Mutating a minibinder against an archaeal ASCH domain protein

Our target is an ASCH domain-containing protein from a Thermoproteota archaeon: MGRRKSLRFDKRYVDSILRGEKVTTIRRTTRLKPGDVVNLVAGGEVFGEALVKDVKRVSLSGLTDEEARRDGFESKEGLVKALKRYYGRKVLEEDQLWMIEFQLLGSGDERVEGEEG

We start from this 92-residue minibinder: NKENKIVKILREAIKKISKDPKNAEKIIKEMYDKLEKYLDDPSPQIYYKFKQLGKKLSPKKLKKFLKKVIKIYKKEGEDAALNYVEEVFDKQ

Predicted complex (target, then binder):
């Protein structure tokens, strides 16, 4: 009965996820729990699999630039602008979101194979 | 069950658009707010894409779109239905 759940992304984030540069996503709601294994989906295709490492509440006002970089943005300003673009300004008024941390499984080395040498 | 609730919410939106086509964009936004708690994968870009389609499509096209979302959801599930939403958005 239970099909594997998915984490869906805009295609623009696929490469940064596969490179390990984007390791979180921020959602207004989530049904995911630590330990879940999910398909990573963009553009109608599964591009990888991930283990959900952590799911925690965050305040948009309390996010740091480092947390934004882990989410694939250069700064908190860029991340906040992206969330406003998708959700509208209402997301700022709620100021309570979920940060989902995930770890790419199995194929994570394809894009970083040359780094050890 | 969850499938019945998702289909019911989508059908309600179709009925509301039929009765009040001038407010189709608002109806779609309200529809998604209800769907979000039942979706396995409530992503920000899906919210945005639904909202934009509610703005861009005529009420007639919007009803056809939602009817097809229901059909795909029932036949193939949530992931396939959301893929279809993104496909329609990308063609706009």

The site is rich in arginine. The target offers strand residues Ser6 to Phe9 and Arg27, a loop running from Arg28 to Arg31, another bearing Gly43 and Gly44, and a helical patch of Arg85, Tyr86 and Tyr87. The binder meets these mainly with helices 2, 3 and 5 and the loop leading into helix 3.

Every structure and every effect on binding here comes from prediction, so treat them as presumably sensible guesses that no one has measured. Each round mutates the best binder so far, which we call the reference.

Round 1. We begin with Lys51Arg and Leu82Asn, and the pair is predicted to strengthen binding. In helix 3, Lys51 only grazes the target's Tyr86, Tyr87 and Gly88, whereas arginine hydrogen-bonds to the backbone of that Tyr86. In helix 5, Asn82 has less contact with target Arg8 than leucine has. Arginine's longer reach is a plausible explanation, though we cannot separate the mutations. Both enter the reference.

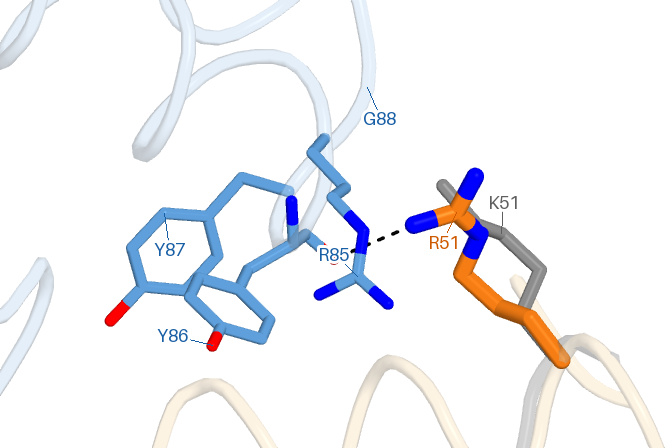
Lys51Arg beside target Arg85, Tyr86, Tyr87 and Gly88, with the old side chain gray, the new one orange and target residues blue. Here and below, any dashes link polar atoms that lie close in one sampled model; the text counts only contacts that most of the models share.

Round 2. With Asp41Ser and Glu86Ile, the modelled interaction gets much weaker. Asp41, in the loop, forms salt bridges with target Arg8 and Arg27; serine instead hydrogen-bonds to the backbone of target Ser6. In helix 5, isoleucine gives up Glu86's salt bridge to the same Arg8. Removing two negative charges from such a positive surface probably explains the loss, and we keep the reference.

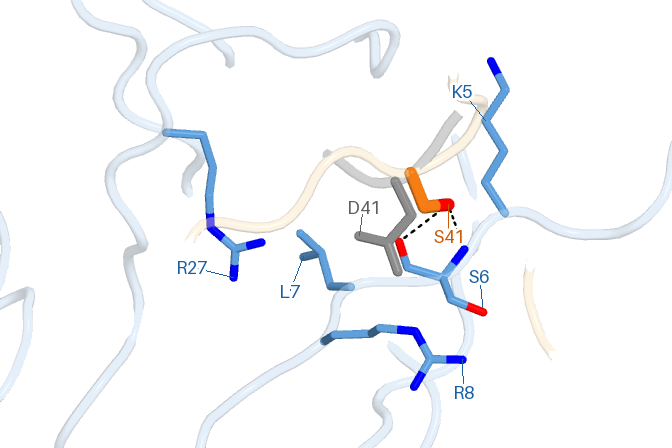
Asp41Ser with target Ser6, Leu7, Arg8 and Arg27.

Round 3. Next come Tyr47Ile and Asp79Trp, whose predicted effect is negative. Isoleucine in helix 3 still rests against target Tyr87 but no longer against Arg28. Tryptophan in helix 5 keeps the backbone hydrogen bond to target Arg8 and loses aspartate's bond to Ser6. The binder's Asp41 also loses its salt bridge to Arg8. Either mutation could be responsible, and neither is kept.

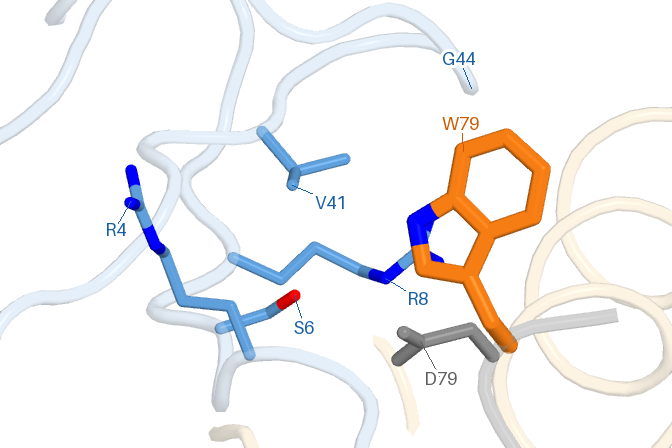
Asp79Trp near target Arg4, Ser6, Arg8 and Gly44.

Round 4. Leu39Trp together with Glu86His is predicted to weaken binding greatly. Loop residue Leu39 just brushes target Arg31, and tryptophan finds no stable partner. His86 lacks glutamate's salt bridge to target Arg8 and only skims Asp10. The binder's Asp41 trades its salt bridges for hydrogen bonds to target Arg27 and Thr30, apparently a poor exchange. We discard the pair.

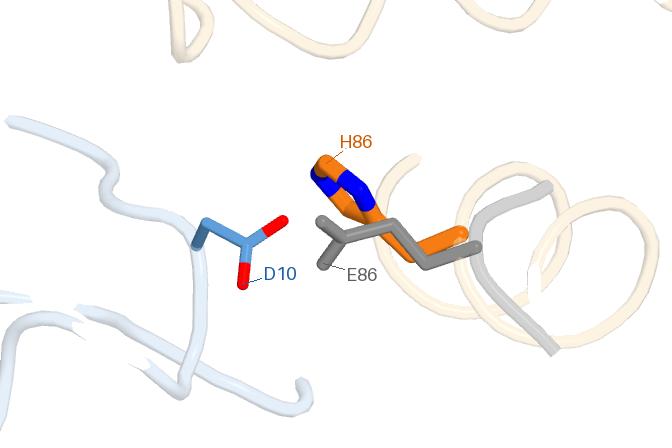
Glu86His with target Asp10, the old binder laid onto the new pose.

Round 5. Glu30Asp leaves predicted binding essentially unchanged. Neither side chain at this helix 2 position makes lasting contact with the target, and the charge is preserved, so there is presumably little for the interface to notice. The reference keeps Glu30.

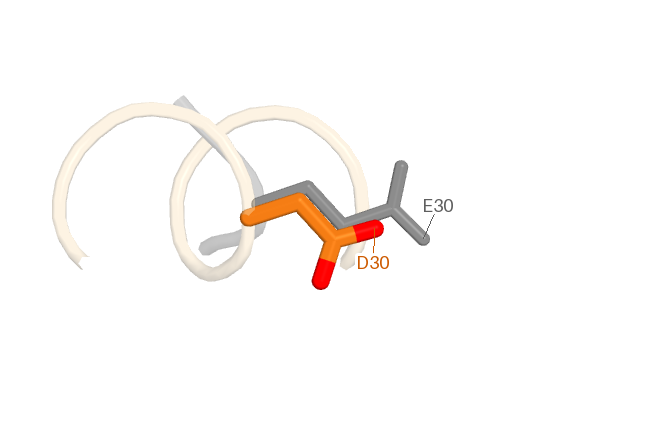
Glu30Asp, with no target residue near enough to be drawn.

Round 6. For Lys37Glu and Pro44Val, the predicted effect is strongly negative. Lys37 in helix 2 lies at the fringe, near target Thr29 and Arg31, while Pro44 opens helix 3, nestled against target Arg27, Tyr86 and Tyr87. The mutant cannot be placed reliably, so we have no new contacts to read. Losing a rigid, well-packed proline is the natural suspect, but this pair cannot prove it. The reference stands.

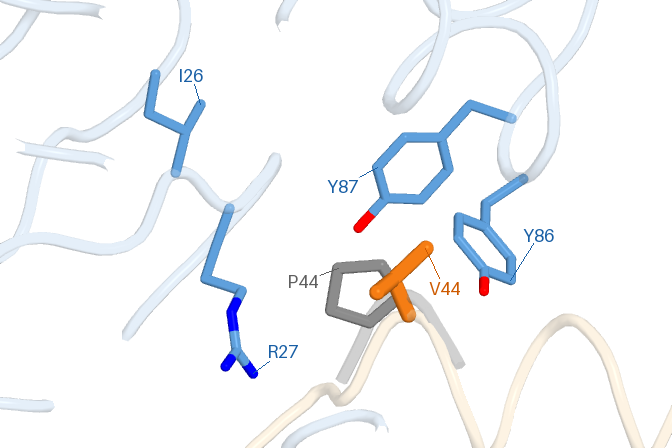
Pro44Val with target Ile26, Arg27, Tyr86 and Tyr87.

Round 7. We try Tyr48Lys, and the modelled interaction gets weaker. Tyr48 in helix 3 lies against target Arg85 and Tyr86. Lysine reaches both as well, but puts a positive charge beside that arginine. Repulsion and the loss of a broad aromatic face are the likely costs, so tyrosine stays.

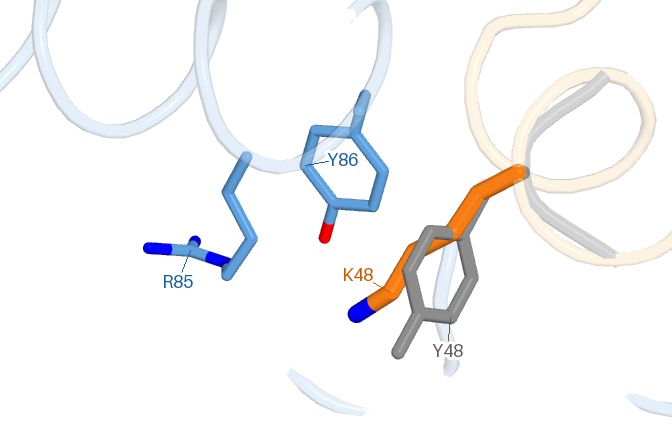
Tyr48Lys with target Arg85 and Tyr86.

Round 8. Leu39Phe is predicted to weaken binding. Both side chains make only glancing contact with target Arg31, which does not explain the result. Two residues along, however, the binder's Asp41 loses its salt bridge to target Arg8, as it does in the tryptophan variant of round 4. An aromatic ring here may unsettle the loop. We keep leucine.

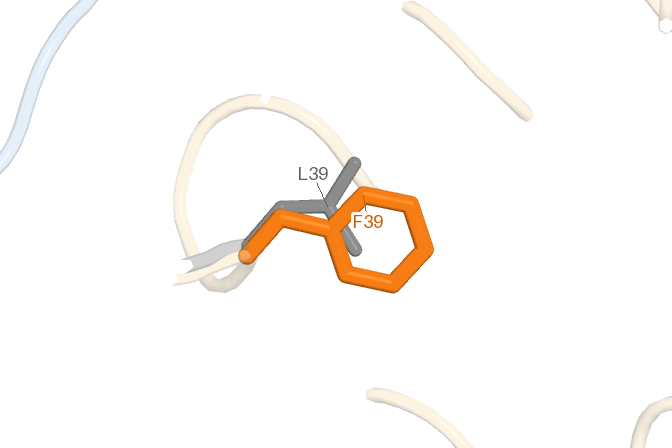
Leu39Phe, with no target residue within drawing distance.

Round 9. With Gln45Val, the modelled interaction gets stronger. Glutamine, early in helix 3, touches target Arg8, Phe9 and Tyr86 and hydrogen-bonds to the Phe9 backbone. Valine gives up that bond and the tyrosine contact, and sits against Arg8, Phe9 and Asp10. A compact nonpolar group seems to suit this spot better than a flexible amide, which must shed water to bind. Val45 joins the reference.

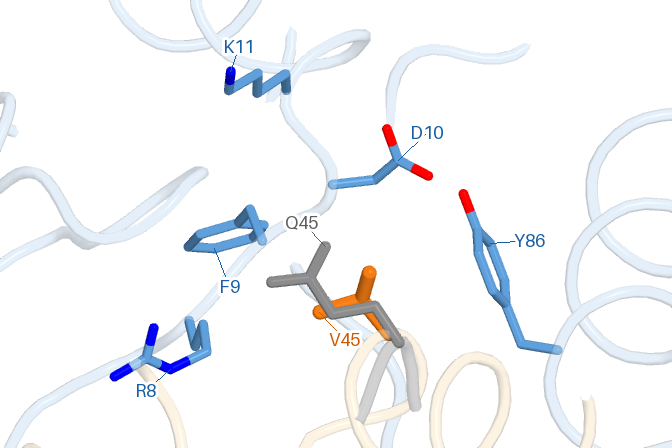
Gln45Val among target Arg8, Phe9, Asp10 and Tyr86.

Round 10. The predicted effect of Asn83Arg is negative. Asn83 in helix 5 hydrogen-bonds to target Arg8 and rests on Gly44; arginine retains only a faint touch on the glycine. The binder's Asp79 and Asn82 lose contacts with Arg8 too. A long, positive side chain probably makes a poor neighbour for the target's arginine, and we keep asparagine.

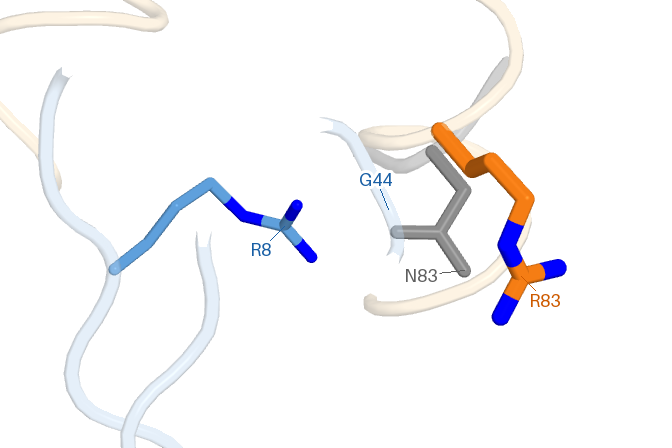
Asn83Arg with target Arg8 and Gly44.

Round 11. Tyr47Met makes no real difference to predicted binding. Methionine keeps the packing against target Tyr87 and lets go of Arg28. Elsewhere, the binder's Asp40 loses its salt bridge to target Arg31, while its Tyr48 gains a hydrogen bond to target Arg85. These shifts may cancel, and an aromatic ring appears optional at position 47. The reference is unchanged.

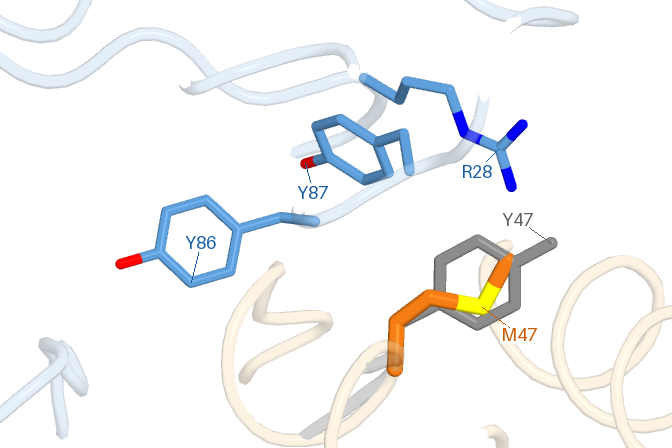
Tyr47Met with target Arg28, Tyr86 and Tyr87.

Round 12. After Asp33Asn, the modelled interaction is about as strong as before. In helix 2, a salt bridge to target Arg28 becomes a hydrogen bond to the same residue. A neutral polar partner seems sufficient, perhaps because the binder's Glu36 also pairs with that arginine. We stay with Asp33.

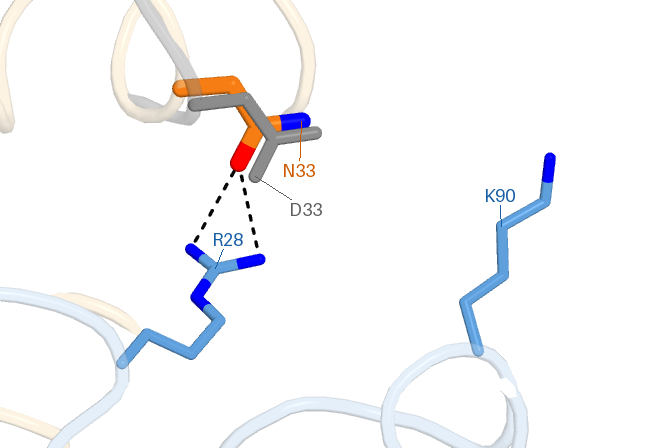
Asp33Asn with target Arg28 and Lys90.

Round 13. Ile46Phe is predicted to weaken binding sharply. Both side chains, in helix 3, lie against target Arg8. Around that arginine, the binder's Ser43 swaps packing for a hydrogen bond, Asp41 gains packing and Asp79 gains a salt bridge. These contacts do not account for so large a loss; perhaps the ring fits poorly where branched isoleucine fits well. Ile46 stays.

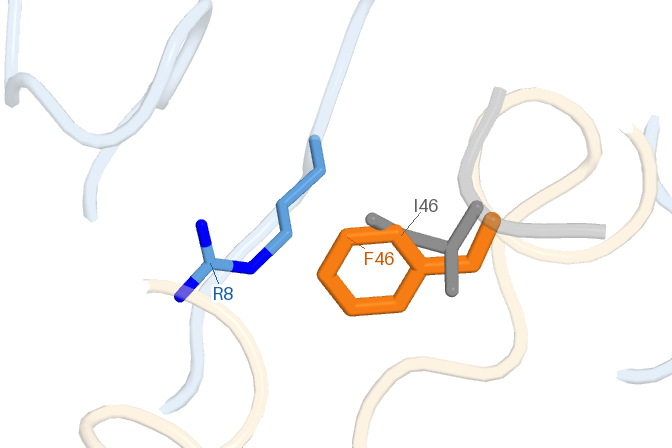
Ile46Phe with target Arg8.

Round 14. Combine Tyr48Lys with Asp79Leu, and the modelled interaction gets far weaker. The binder shifts on the target, and neither new residue holds a lasting contact. Gone are Tyr48's packing on target Arg85 and Tyr86, and Asp79's hydrogen bonds to target Ser6 and Arg8. Tyr48Lys alone costs less in round 7, on an earlier reference, which suggests that losing Asp79 adds to the damage. We keep neither.

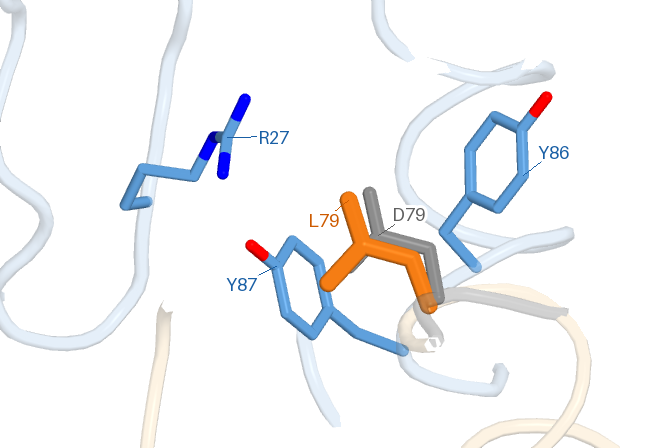
Asp79Leu with target Arg27, Tyr86 and Tyr87, the old binder laid onto the new pose.

Round 15. Asn83Asp and Glu86Phe, both in helix 5, have a strongly negative predicted effect. Asp83 forms a salt bridge with target Arg8 where asparagine makes a hydrogen bond, and Phe86 exchanges glutamate's salt bridge for packing on target Arg8 and Gly43. The binder's Asp41 loses its bond to the Arg8 backbone. Since that arginine still has acidic partners, their placement may matter as much as their charge. The reference holds.

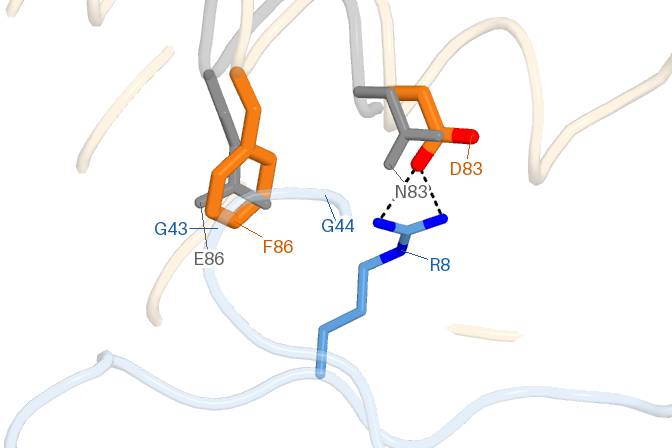
Asn83Asp and Glu86Phe with target Arg8, Gly43 and Gly44.

Round 16. The predicted effect of Asp40Gly is neutral. Glycine gives up this loop position's salt bridge to target Arg31 and its packing on Lys5, while the backbone of the binder's Leu39 picks up a hydrogen bond to Arg31. That salt bridge looks dispensable, or at least easily replaced. Without a gain, Asp40 remains.

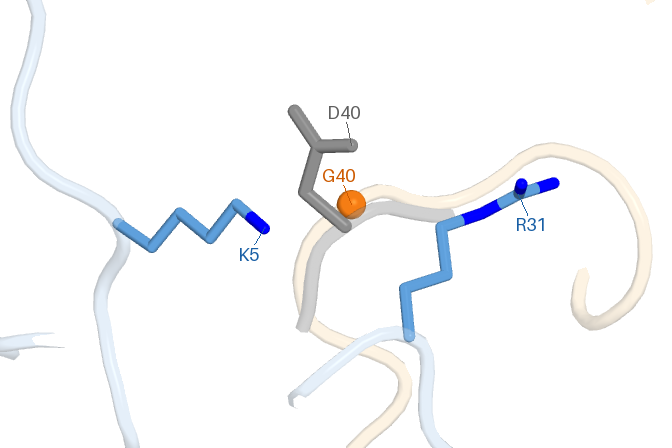
Asp40Gly with target Lys5 and Arg31.

Round 17. With Tyr47Phe and Glu76Gln, predicted binding hardly moves. Phenylalanine keeps contact with target Tyr87 but not Arg28. In helix 4, Glu76 has no regular partner, and glutamine merely grazes target Arg3. The binder's Asp40 loses its salt bridge as Leu39 and Glu86 gain hydrogen bonds, apparently an even trade. Neither mutation is carried forward.

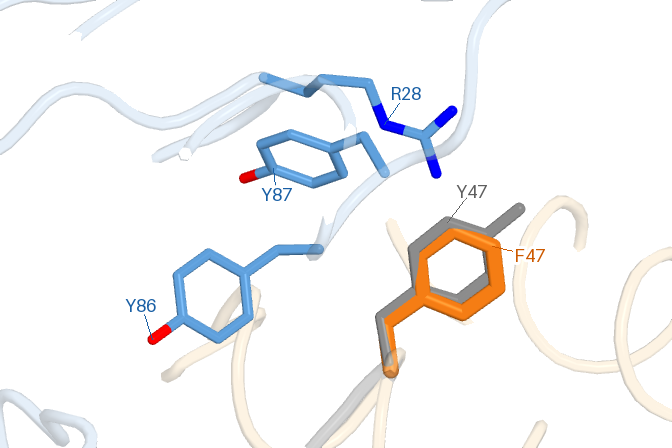
Tyr47Phe with target Arg28, Tyr86 and Tyr87.

Round 18. Tyr47Phe on its own leaves the modelled interaction much as it is. Here the ring packs against both target Arg28 and Tyr87, just as tyrosine does, so the hydroxyl seems to contribute little. Together with the methionine result, this points to nonpolar contact with Tyr87 as the position's main job. The reference keeps tyrosine.

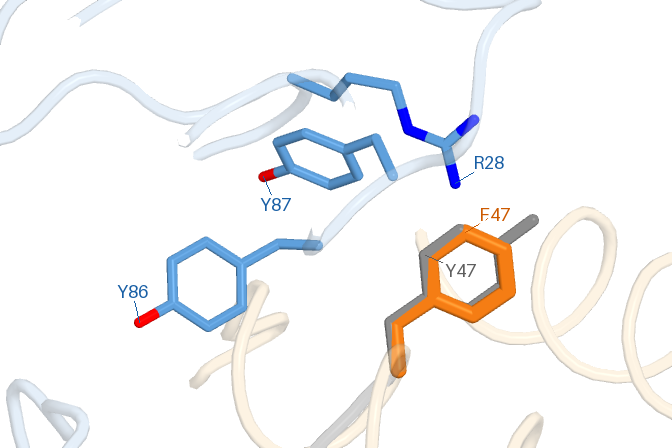
Tyr47Phe as a single mutation, beside target Arg28, Tyr86 and Tyr87.

Round 19. Ile46Glu with Glu86Ala is predicted to weaken binding severely. Glu46 lies against target Arg8 without forming a salt bridge, and Ala86 loses both glutamate's salt bridge to that arginine and any steady contact. Moving the acid to helix 3 thus seems no substitute for the original arrangement, though we cannot divide the cost between the mutations. Both are dropped.

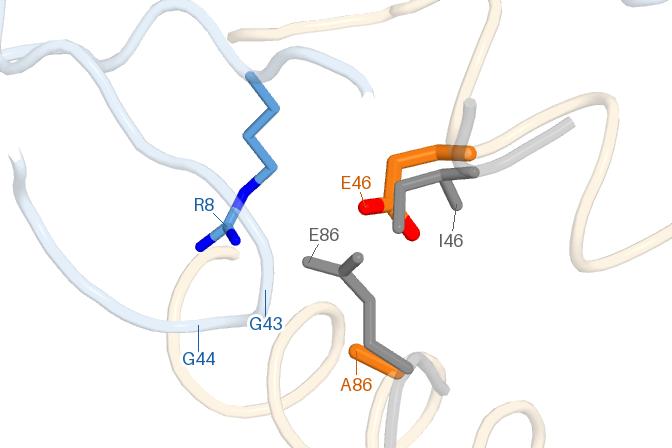
Ile46Glu and Glu86Ala with target Arg8, Gly43 and Gly44.

The best design overall is the reference from round 9, carrying Gln45Val, Lys51Arg and Leu82Asn. It is predicted to bind far more strongly than the starting design, with a confidently modelled interface.

Here is its sequence: NKENKIVKILREAIKKISKDPKNAEKIIKEMYDKLEKYLDDPSPVIYYKFRQLGKKLSPKKLKKFLKKVIKIYKKEGEDAANNYVEEVFDKQ

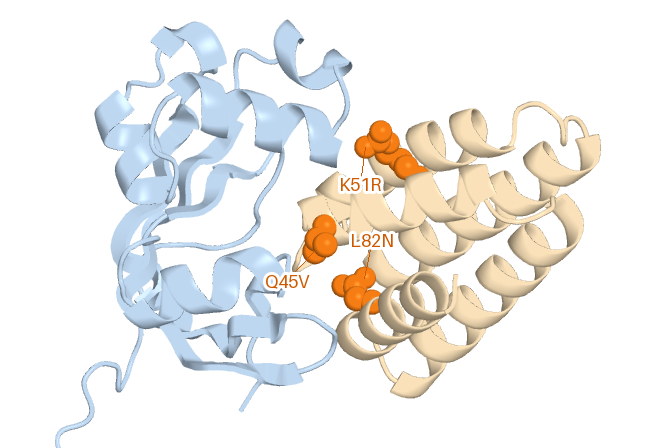
The final complex, with the target pale blue, the binder pale orange and the side chains that differ from the start as orange spheres.

So what does this target want? Above all, the predictions favor a close fit around its Arg8. On the binder, that means compact, branched nonpolar residues at Val45 and Ile46, a small hydrogen-bonding side chain at Asn83, and acids at Asp41, Asp79 and Glu86. Asp41 pairs with target Arg27 and bonds to the Arg8 backbone, Asp79 bonds to target Ser6 and Arg8, and Glu86 pairs with Arg8. Every variant lacking one of these acids is predicted to bind more weakly, although each also carries another mutation.

Against the target's helix, the predictions favor the binder's aromatic Tyr48, a sizeable nonpolar side chain at 47, where tyrosine, phenylalanine and methionine do about equally well, and Arg51 reaching the backbone of target Arg85 and Tyr86. The support for Arg51, Asn82 and the rigid Pro44 comes only from paired mutations. Charge seems to matter less at binder positions 33 and 40, each of which tolerates a neutral residue.

Finally, the predictions argue against aromatic rings at binder positions 39 and 46, against positive charges at 48 and 83 beside the target's arginines, and against trading the acids around target Arg8 for nonpolar side chains.